Engineer: The target is phosphoribosylglycinamide formyltransferase from Vagococcus, an enzyme of purine synthesis. The site comprises a beta strand and the helices and loops around it.

The target sequence, possibly one domain of the protein, is: MRVAIFASGSGSNFQALVESFKQEEIPGKLVCLFCDQEEAYVIKRAEKENVPYFVLPKKKTQTKADYEKQIIHLLETARVDLICLAGYMKILGKELLEAYPNRIINLHPSLLPKFPGAHSIEEFYNSSEKETGITIHLVDKGVDTGPIIFQKKISRQEQDSLEDLTGKIHELEHRYYPKIIAEFIRENVAE

The starting minibinder, 63 residues long, is: MAKILIAVNKDPEPFQKLFAEAAKENGISDVPVTLKDKSIVIDLEILELLSEKQKEKLRELLE

This is the structural model for those sequences.
């Protein structure tokens, strides 16, 4: 499978995935990064790691459908088979979902369906919940509602700061996202 | 006008030649290809002009 990673920001999960591809822990090929932000730090990571990348900001006058058709054109030109979201901040629309059915994977820092959305770690930290974790899932029409592929739980320690918890979540993400992508590729490379 | 940035943390010249060739074949004599460090900035329209052979070459360069 030919893989594109989508990211909008710092790209720590992009970094972990690149390292796993270079160590041949993930079957298939990392073809490119797609980034929607011209000044995202993940671009610097791709440059340092010698990973090809495309940067395409969305214009405010552009519909989501037209923007996604441009993205699809990039991905088809590069023959991308699988999209891995790694801190990509836009909600996917119909065009991408229909072009890549069951071929878009997301990583979310909670035990979905608990704490969906962009502030899940902070919301958990401020709650009375004692357990959180990560969810890896296929993307569908909803926000954080697609079929779950994998979950991994951690328990809060009373002395954990928000920063401590965020660090534990990142360790879990960096450990498991590469492994689950590798398993997904092996199960779906029948042809 | 949509622009894309293609990383060429390799020699950028093969990418630049590929896009210039596609533009020329489609009657575009001045391809606005900007080098920025280790990357190439082009108009997205140039990517749309690639023949199937040129798309295959791009895929090889990306590998």

Analyst: Every structure and outcome here is a model's prediction, with nothing measured in the laboratory. Each variant is built on the best design so far, the incumbent, and compared with it.

Engineer: The first variant combines L5F and R59D. Binder L5, in the first strand, lies against target Y53 and V55 and shares a backbone hydrogen bond with V55. Binder R59, in the third helix, hydrogen-bonds to the target's T77 backbone and rests against its R79. What happens?

Analyst: The pair ranks worse and is dropped. The model cannot place it reliably. Aspartate might seem a good partner for positive R79, but its side chain cannot donate arginine's hydrogen bond. That may be the cost, though either mutation could be responsible.

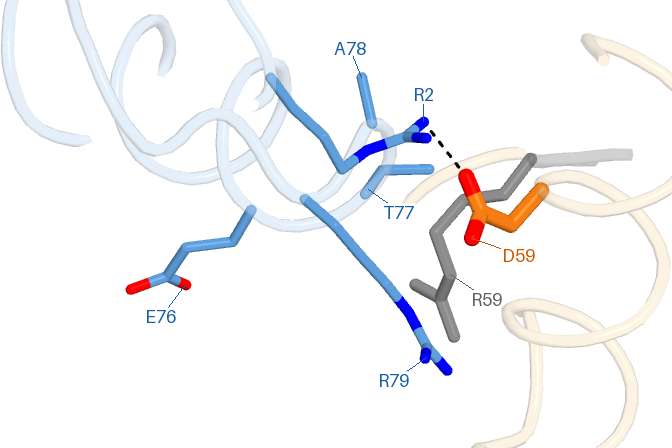
R59D near target R2, T77 and R79, with the old side chain gray, the new one orange and target residues blue. The close-ups each come from a single predicted structure, whose polar contacts are dashed; a bond that most other predictions lack is treated as absent in the text.

Engineer: What about N9K? This binder loop asparagine touches target N50 and hydrogen-bonds to the backbone of target E47.

Analyst: It ranks about the same, so the starting design stays. The lysine leans on target P52 instead, while binder I4 loses target F54 and binder L5 loses target Y53. The new contact may offset those losses.

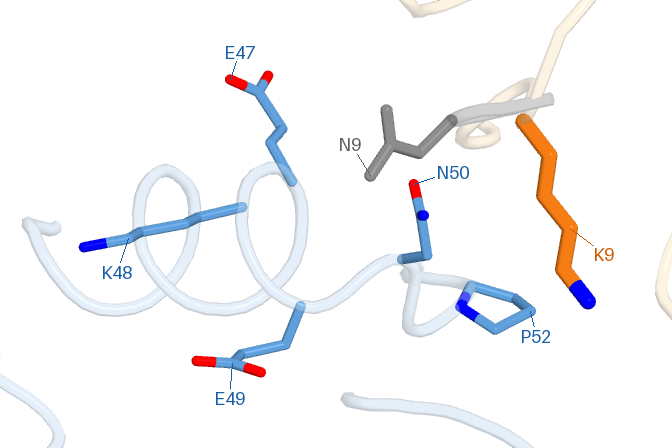
N9K beside target E47, N50 and P52.

Engineer: And L5Y with K10R? The binder's L5 sits on target Y53 and V55, while its loop residue K10 has no consistent partner.

Analyst: Together they are predicted to be harmless, but bring no gain and are not kept. Tyrosine preserves the V55 contacts and hydrogen-bonds to target E38, while arginine only grazes target N50 and P52. Losing position 5's contact with Y53, and binder I4's with target L56, may cancel any benefit.

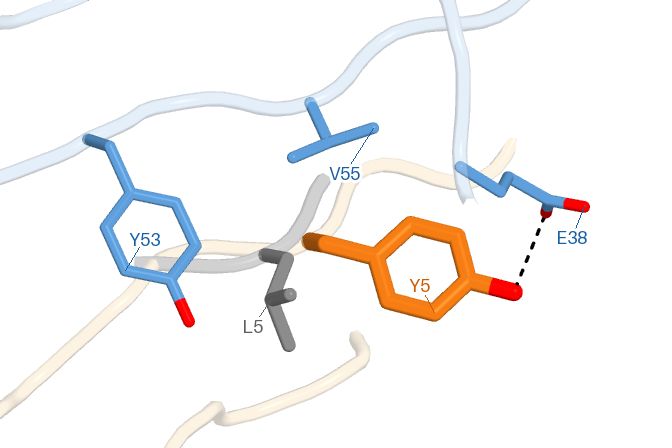
L5Y with target E38, Y53 and V55.

Engineer: Suppose L5F comes with A7P. Both original residues lie in the binder's first strand and touch target Y53.

Analyst: That variant underperforms in silico and is set aside. It has no dependable pose to inspect. Proline lacks a backbone amide hydrogen and could disrupt strand pairing, but its effect cannot be separated from phenylalanine's.

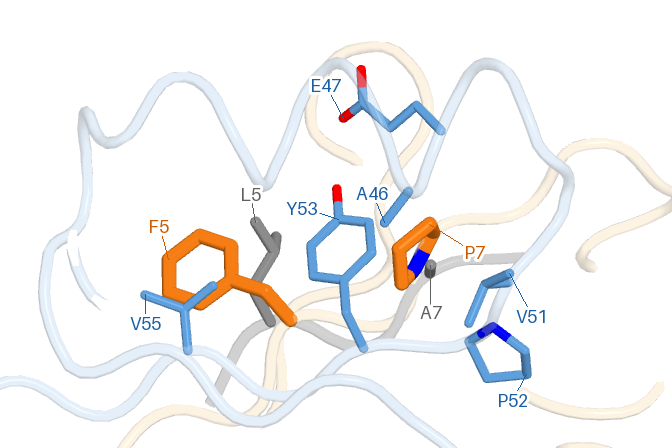
L5F and A7P, laid onto the incumbent's pose, near target P52, Y53 and V55.

Engineer: How about A2L plus N9T? Binder A2, in the opening loop, only brushes target L56, K59 and Q70, and binder N9 meets target E47 and N50.

Analyst: The ranking hardly moves, and the incumbent stands. The variant's placement is uncertain, so contacts cannot explain the result.

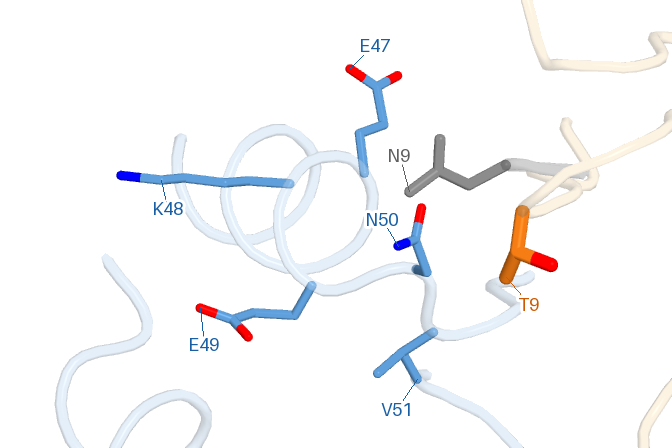
N9T near target E47, N50 and V51.

Engineer: Now I4V is paired with N9K. Binder I4, in the first strand, fits against the target's hydrophobic F54, L56 and L74, and N9 again starts on target E47 and N50.

Analyst: The modelled interaction gets much stronger, and this becomes the incumbent. Valine keeps F54 and L74, and lysine just skims N50. Elsewhere, binder K38 reaches target E47 and makes a backbone hydrogen bond to target Y53, which binder S39 now touches and binder L5 leaves. The smaller valine may let the binder settle differently. N9K alone changes little, so the gain could come from valine or from the combination.

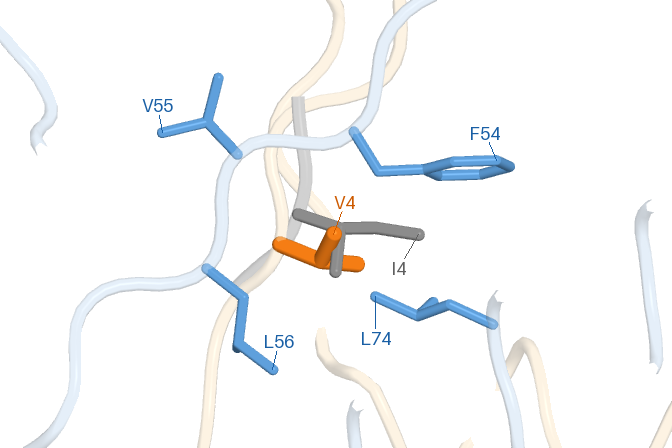
I4V among target F54, L56 and L74.

Engineer: On that background, what does E48L do? The glutamate, in the binder's second helix, lies against target H73.

Analyst: The variant is less likely to bind, by the model, so glutamate stays. Leucine touches H73 too, leaving no clear explanation in the contacts. A polar, acidic group may simply suit the histidine and nearby water better.

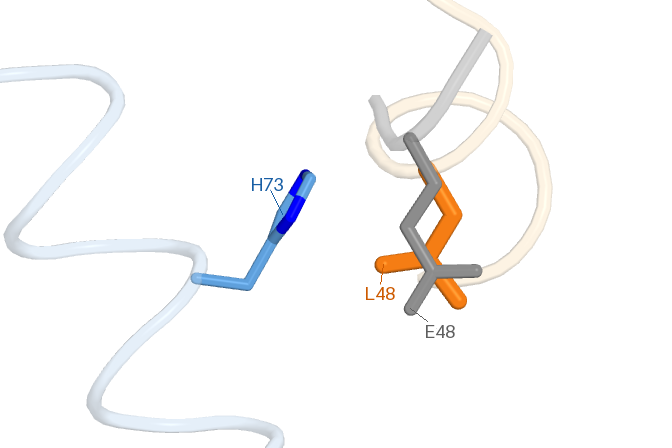
E48L next to target H73.

Engineer: And L5K? In the incumbent, binder L5 touches target V55, and their backbones are hydrogen-bonded.

Analyst: It ranks far better and is carried forward. Lysine keeps both V55 interactions and picks up target Y53, as binder S39 lets go of it. Plausibly, its hydrocarbon stem supplies the packing while its charged tip is more comfortable in water than leucine is.

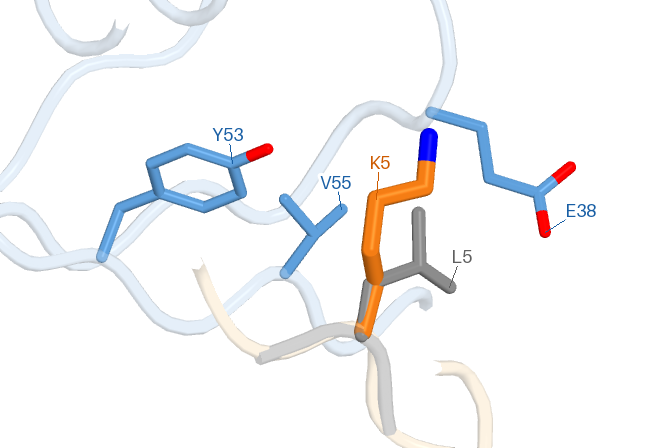
L5K alongside target E38, Y53 and V55.

Engineer: Further along that strand is A7I. Binder A7 nestles against target P52 and Y53 and pairs with the Y53 backbone.

Analyst: This mutation is predicted to be very harmful, and alanine remains. No trustworthy pose emerges, but a bulky, branched side chain probably has too little room where the two backbones approach so closely.

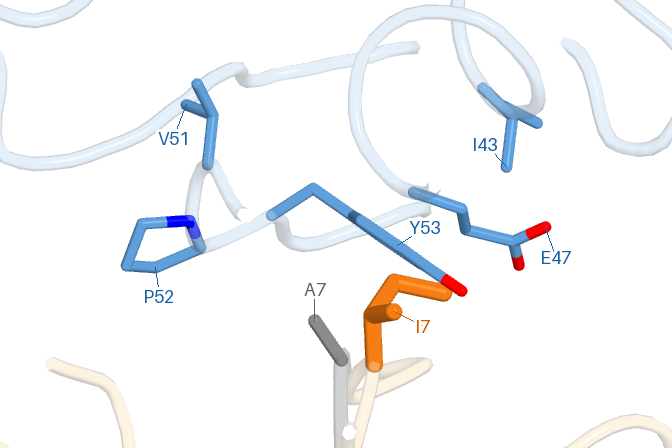
A7I, laid onto the incumbent's pose, near target I43, P52 and Y53.

Engineer: What about R59K? The binder's arginine now spans target T77, A78 and R79, still hydrogen-bonded to the T77 backbone.

Analyst: The modelled interaction gets much weaker, so arginine is retained. The lysine variant cannot be positioned with confidence. Since the charge is unchanged, the likely loss is arginine's flat guanidinium group, with its reach and hydrogen-bonding geometry.

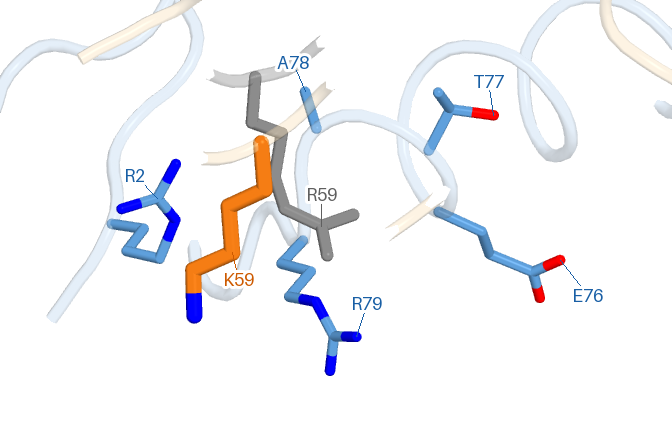
R59K beside target T77, A78 and R79.

Engineer: K5E reverses a charge. Binder K5 lies across target Y53 and V55, with the backbone bond to V55. How does it fare?

Analyst: It outperforms the incumbent in silico and replaces it. Glutamate keeps those contacts despite the negative charge of target E47 nearby. Binder S39 regains Y53, while binder K38 loses its backbone bond there. With both lysine and glutamate favored, a long side chain with a polar end seems to matter more than the sign of its charge. The contacts do not settle why glutamate leads.

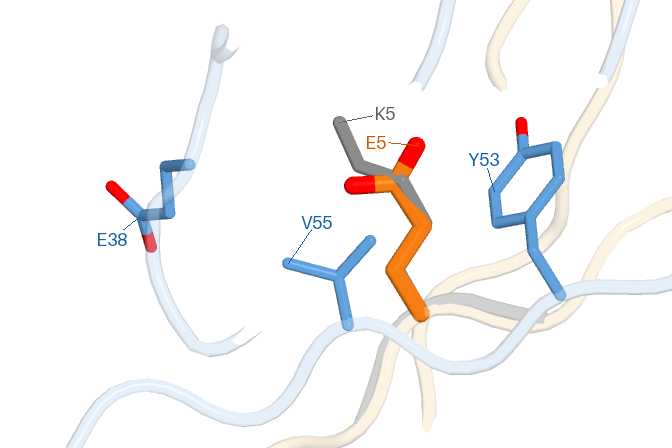
K5E with target E38, Y53 and V55.

Engineer: Then L47N, in the binder's second helix, where the leucine makes a backbone hydrogen bond to target H73?

Analyst: It ranks worse and is discarded. Asparagine makes only glancing contact with target H73 and L74, and binder E63 no longer rests against target K29. Binder L44 and L58 gain contacts with target L56 and T77 respectively, apparently without compensating. Asparagine is less suited to a helix than leucine and may unsettle this segment.

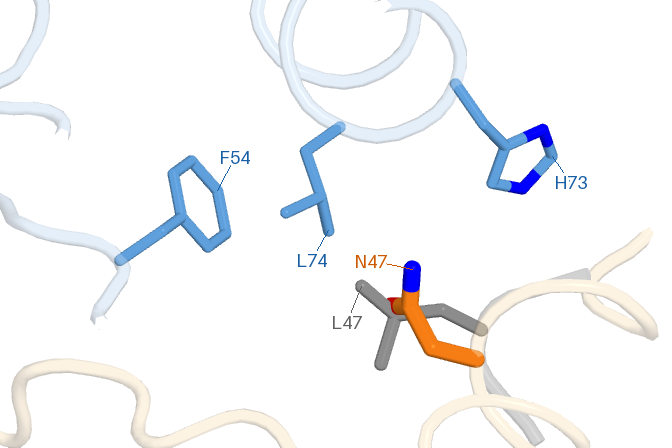
L47N near target F54, H73 and L74.

Engineer: What does R59K do with E5 now in the binder? Arginine has the same contacts with target T77, A78 and R79.

Analyst: By the model, that variant is far less likely to bind, and the incumbent holds. Lysine still touches R79 but loses A78 and T77, including the hydrogen bond, and sits near the target's positive R2. New contacts elsewhere, including a salt bridge from binder E56 to R79, do not rescue it. This supports the inference that arginine's hold on the T77 backbone matters.

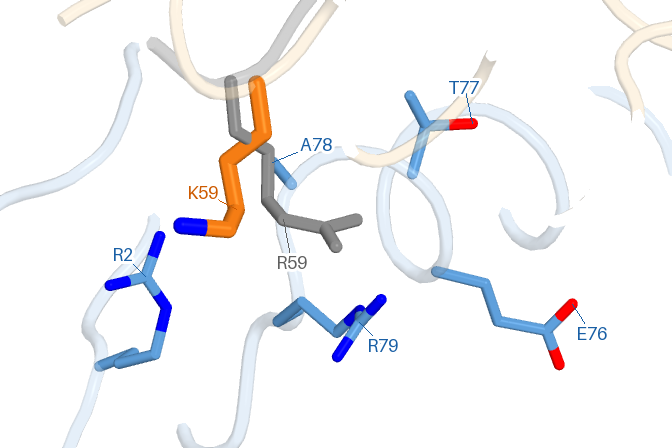
R59K among target R2, T77, A78 and R79.

Engineer: V4I restores the starting residue where binder V4 meets target F54 and L74. What follows?

Analyst: The predicted binding is essentially unchanged, so valine stays. Isoleucine touches the same pair. Binder K36 gains a salt bridge to target E39 and binder L44 reaches target L56, while binder L47 loses its bond to target H73. Any earlier advantage of valine therefore seems to depend on the surrounding sequence.

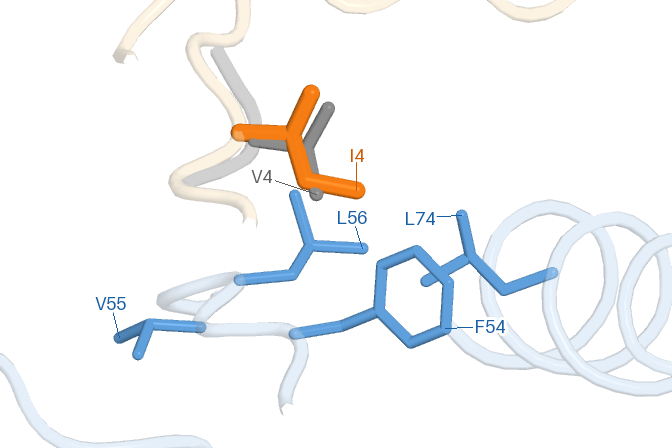
V4I beside target F54, L56 and L74.

Engineer: And K38R? That binder loop lysine rests on target E47.

Analyst: It ranks level with the incumbent and is not adopted. Arginine keeps E47 and adds a hydrogen bond to target N50. Such a bond may bring little if it merely replaces one to water.

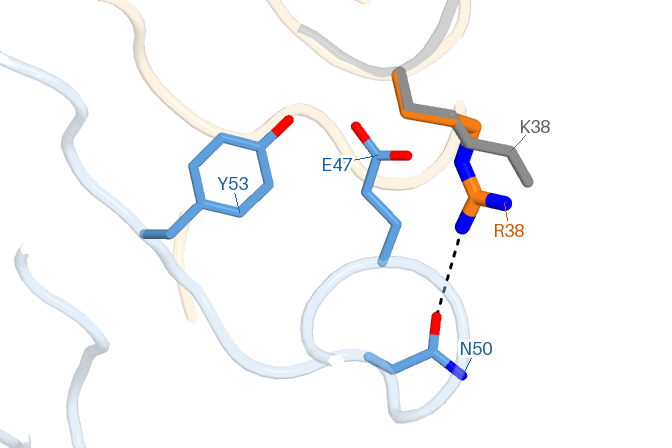
K38R near target E47, N50 and Y53.

Engineer: Which design comes out best overall?

Analyst: The one carrying I4V, L5E and N9K. It ranks far better than the start, and its interface is confidently predicted.

Its sequence is: MAKVEIAVKKDPEPFQKLFAEAAKENGISDVPVTLKDKSIVIDLEILELLSEKQKEKLRELLE

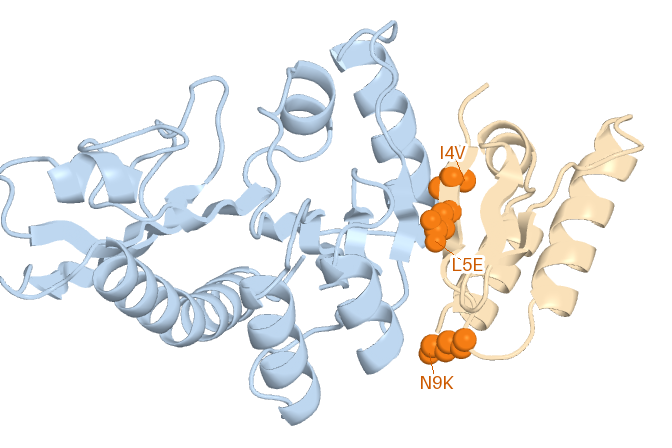
The final complex, with the target pale blue, the binder pale orange and the side chains that differ from the start as orange spheres.

Engineer: So what does this target want from a binder?

Analyst: The predictions favor a strand paired with the target's own, with binder positions 5 and 7 bonded to the backbones of target V55 and Y53. Position 5 does best with a long, charged side chain, especially glutamate, and position 7 with small alanine. Valine or isoleucine at 4, along with binder I6 and L44, covers the hydrophobic patch around target F54 and L74.

In the binder's helices, the model prefers leucine at 47 and glutamate at 48 beside target H73, and strongly prefers arginine at 59, which reaches the target's T77 backbone. Binder E63 forms salt bridges with target R2 and K29, though no variant tests it. Loop positions 9 and 38 appear more forgiving.

The predictions argue against bulk at 7, and probably proline there, as well as asparagine at 47, leucine at 48, and replacing arginine at 59, even with lysine.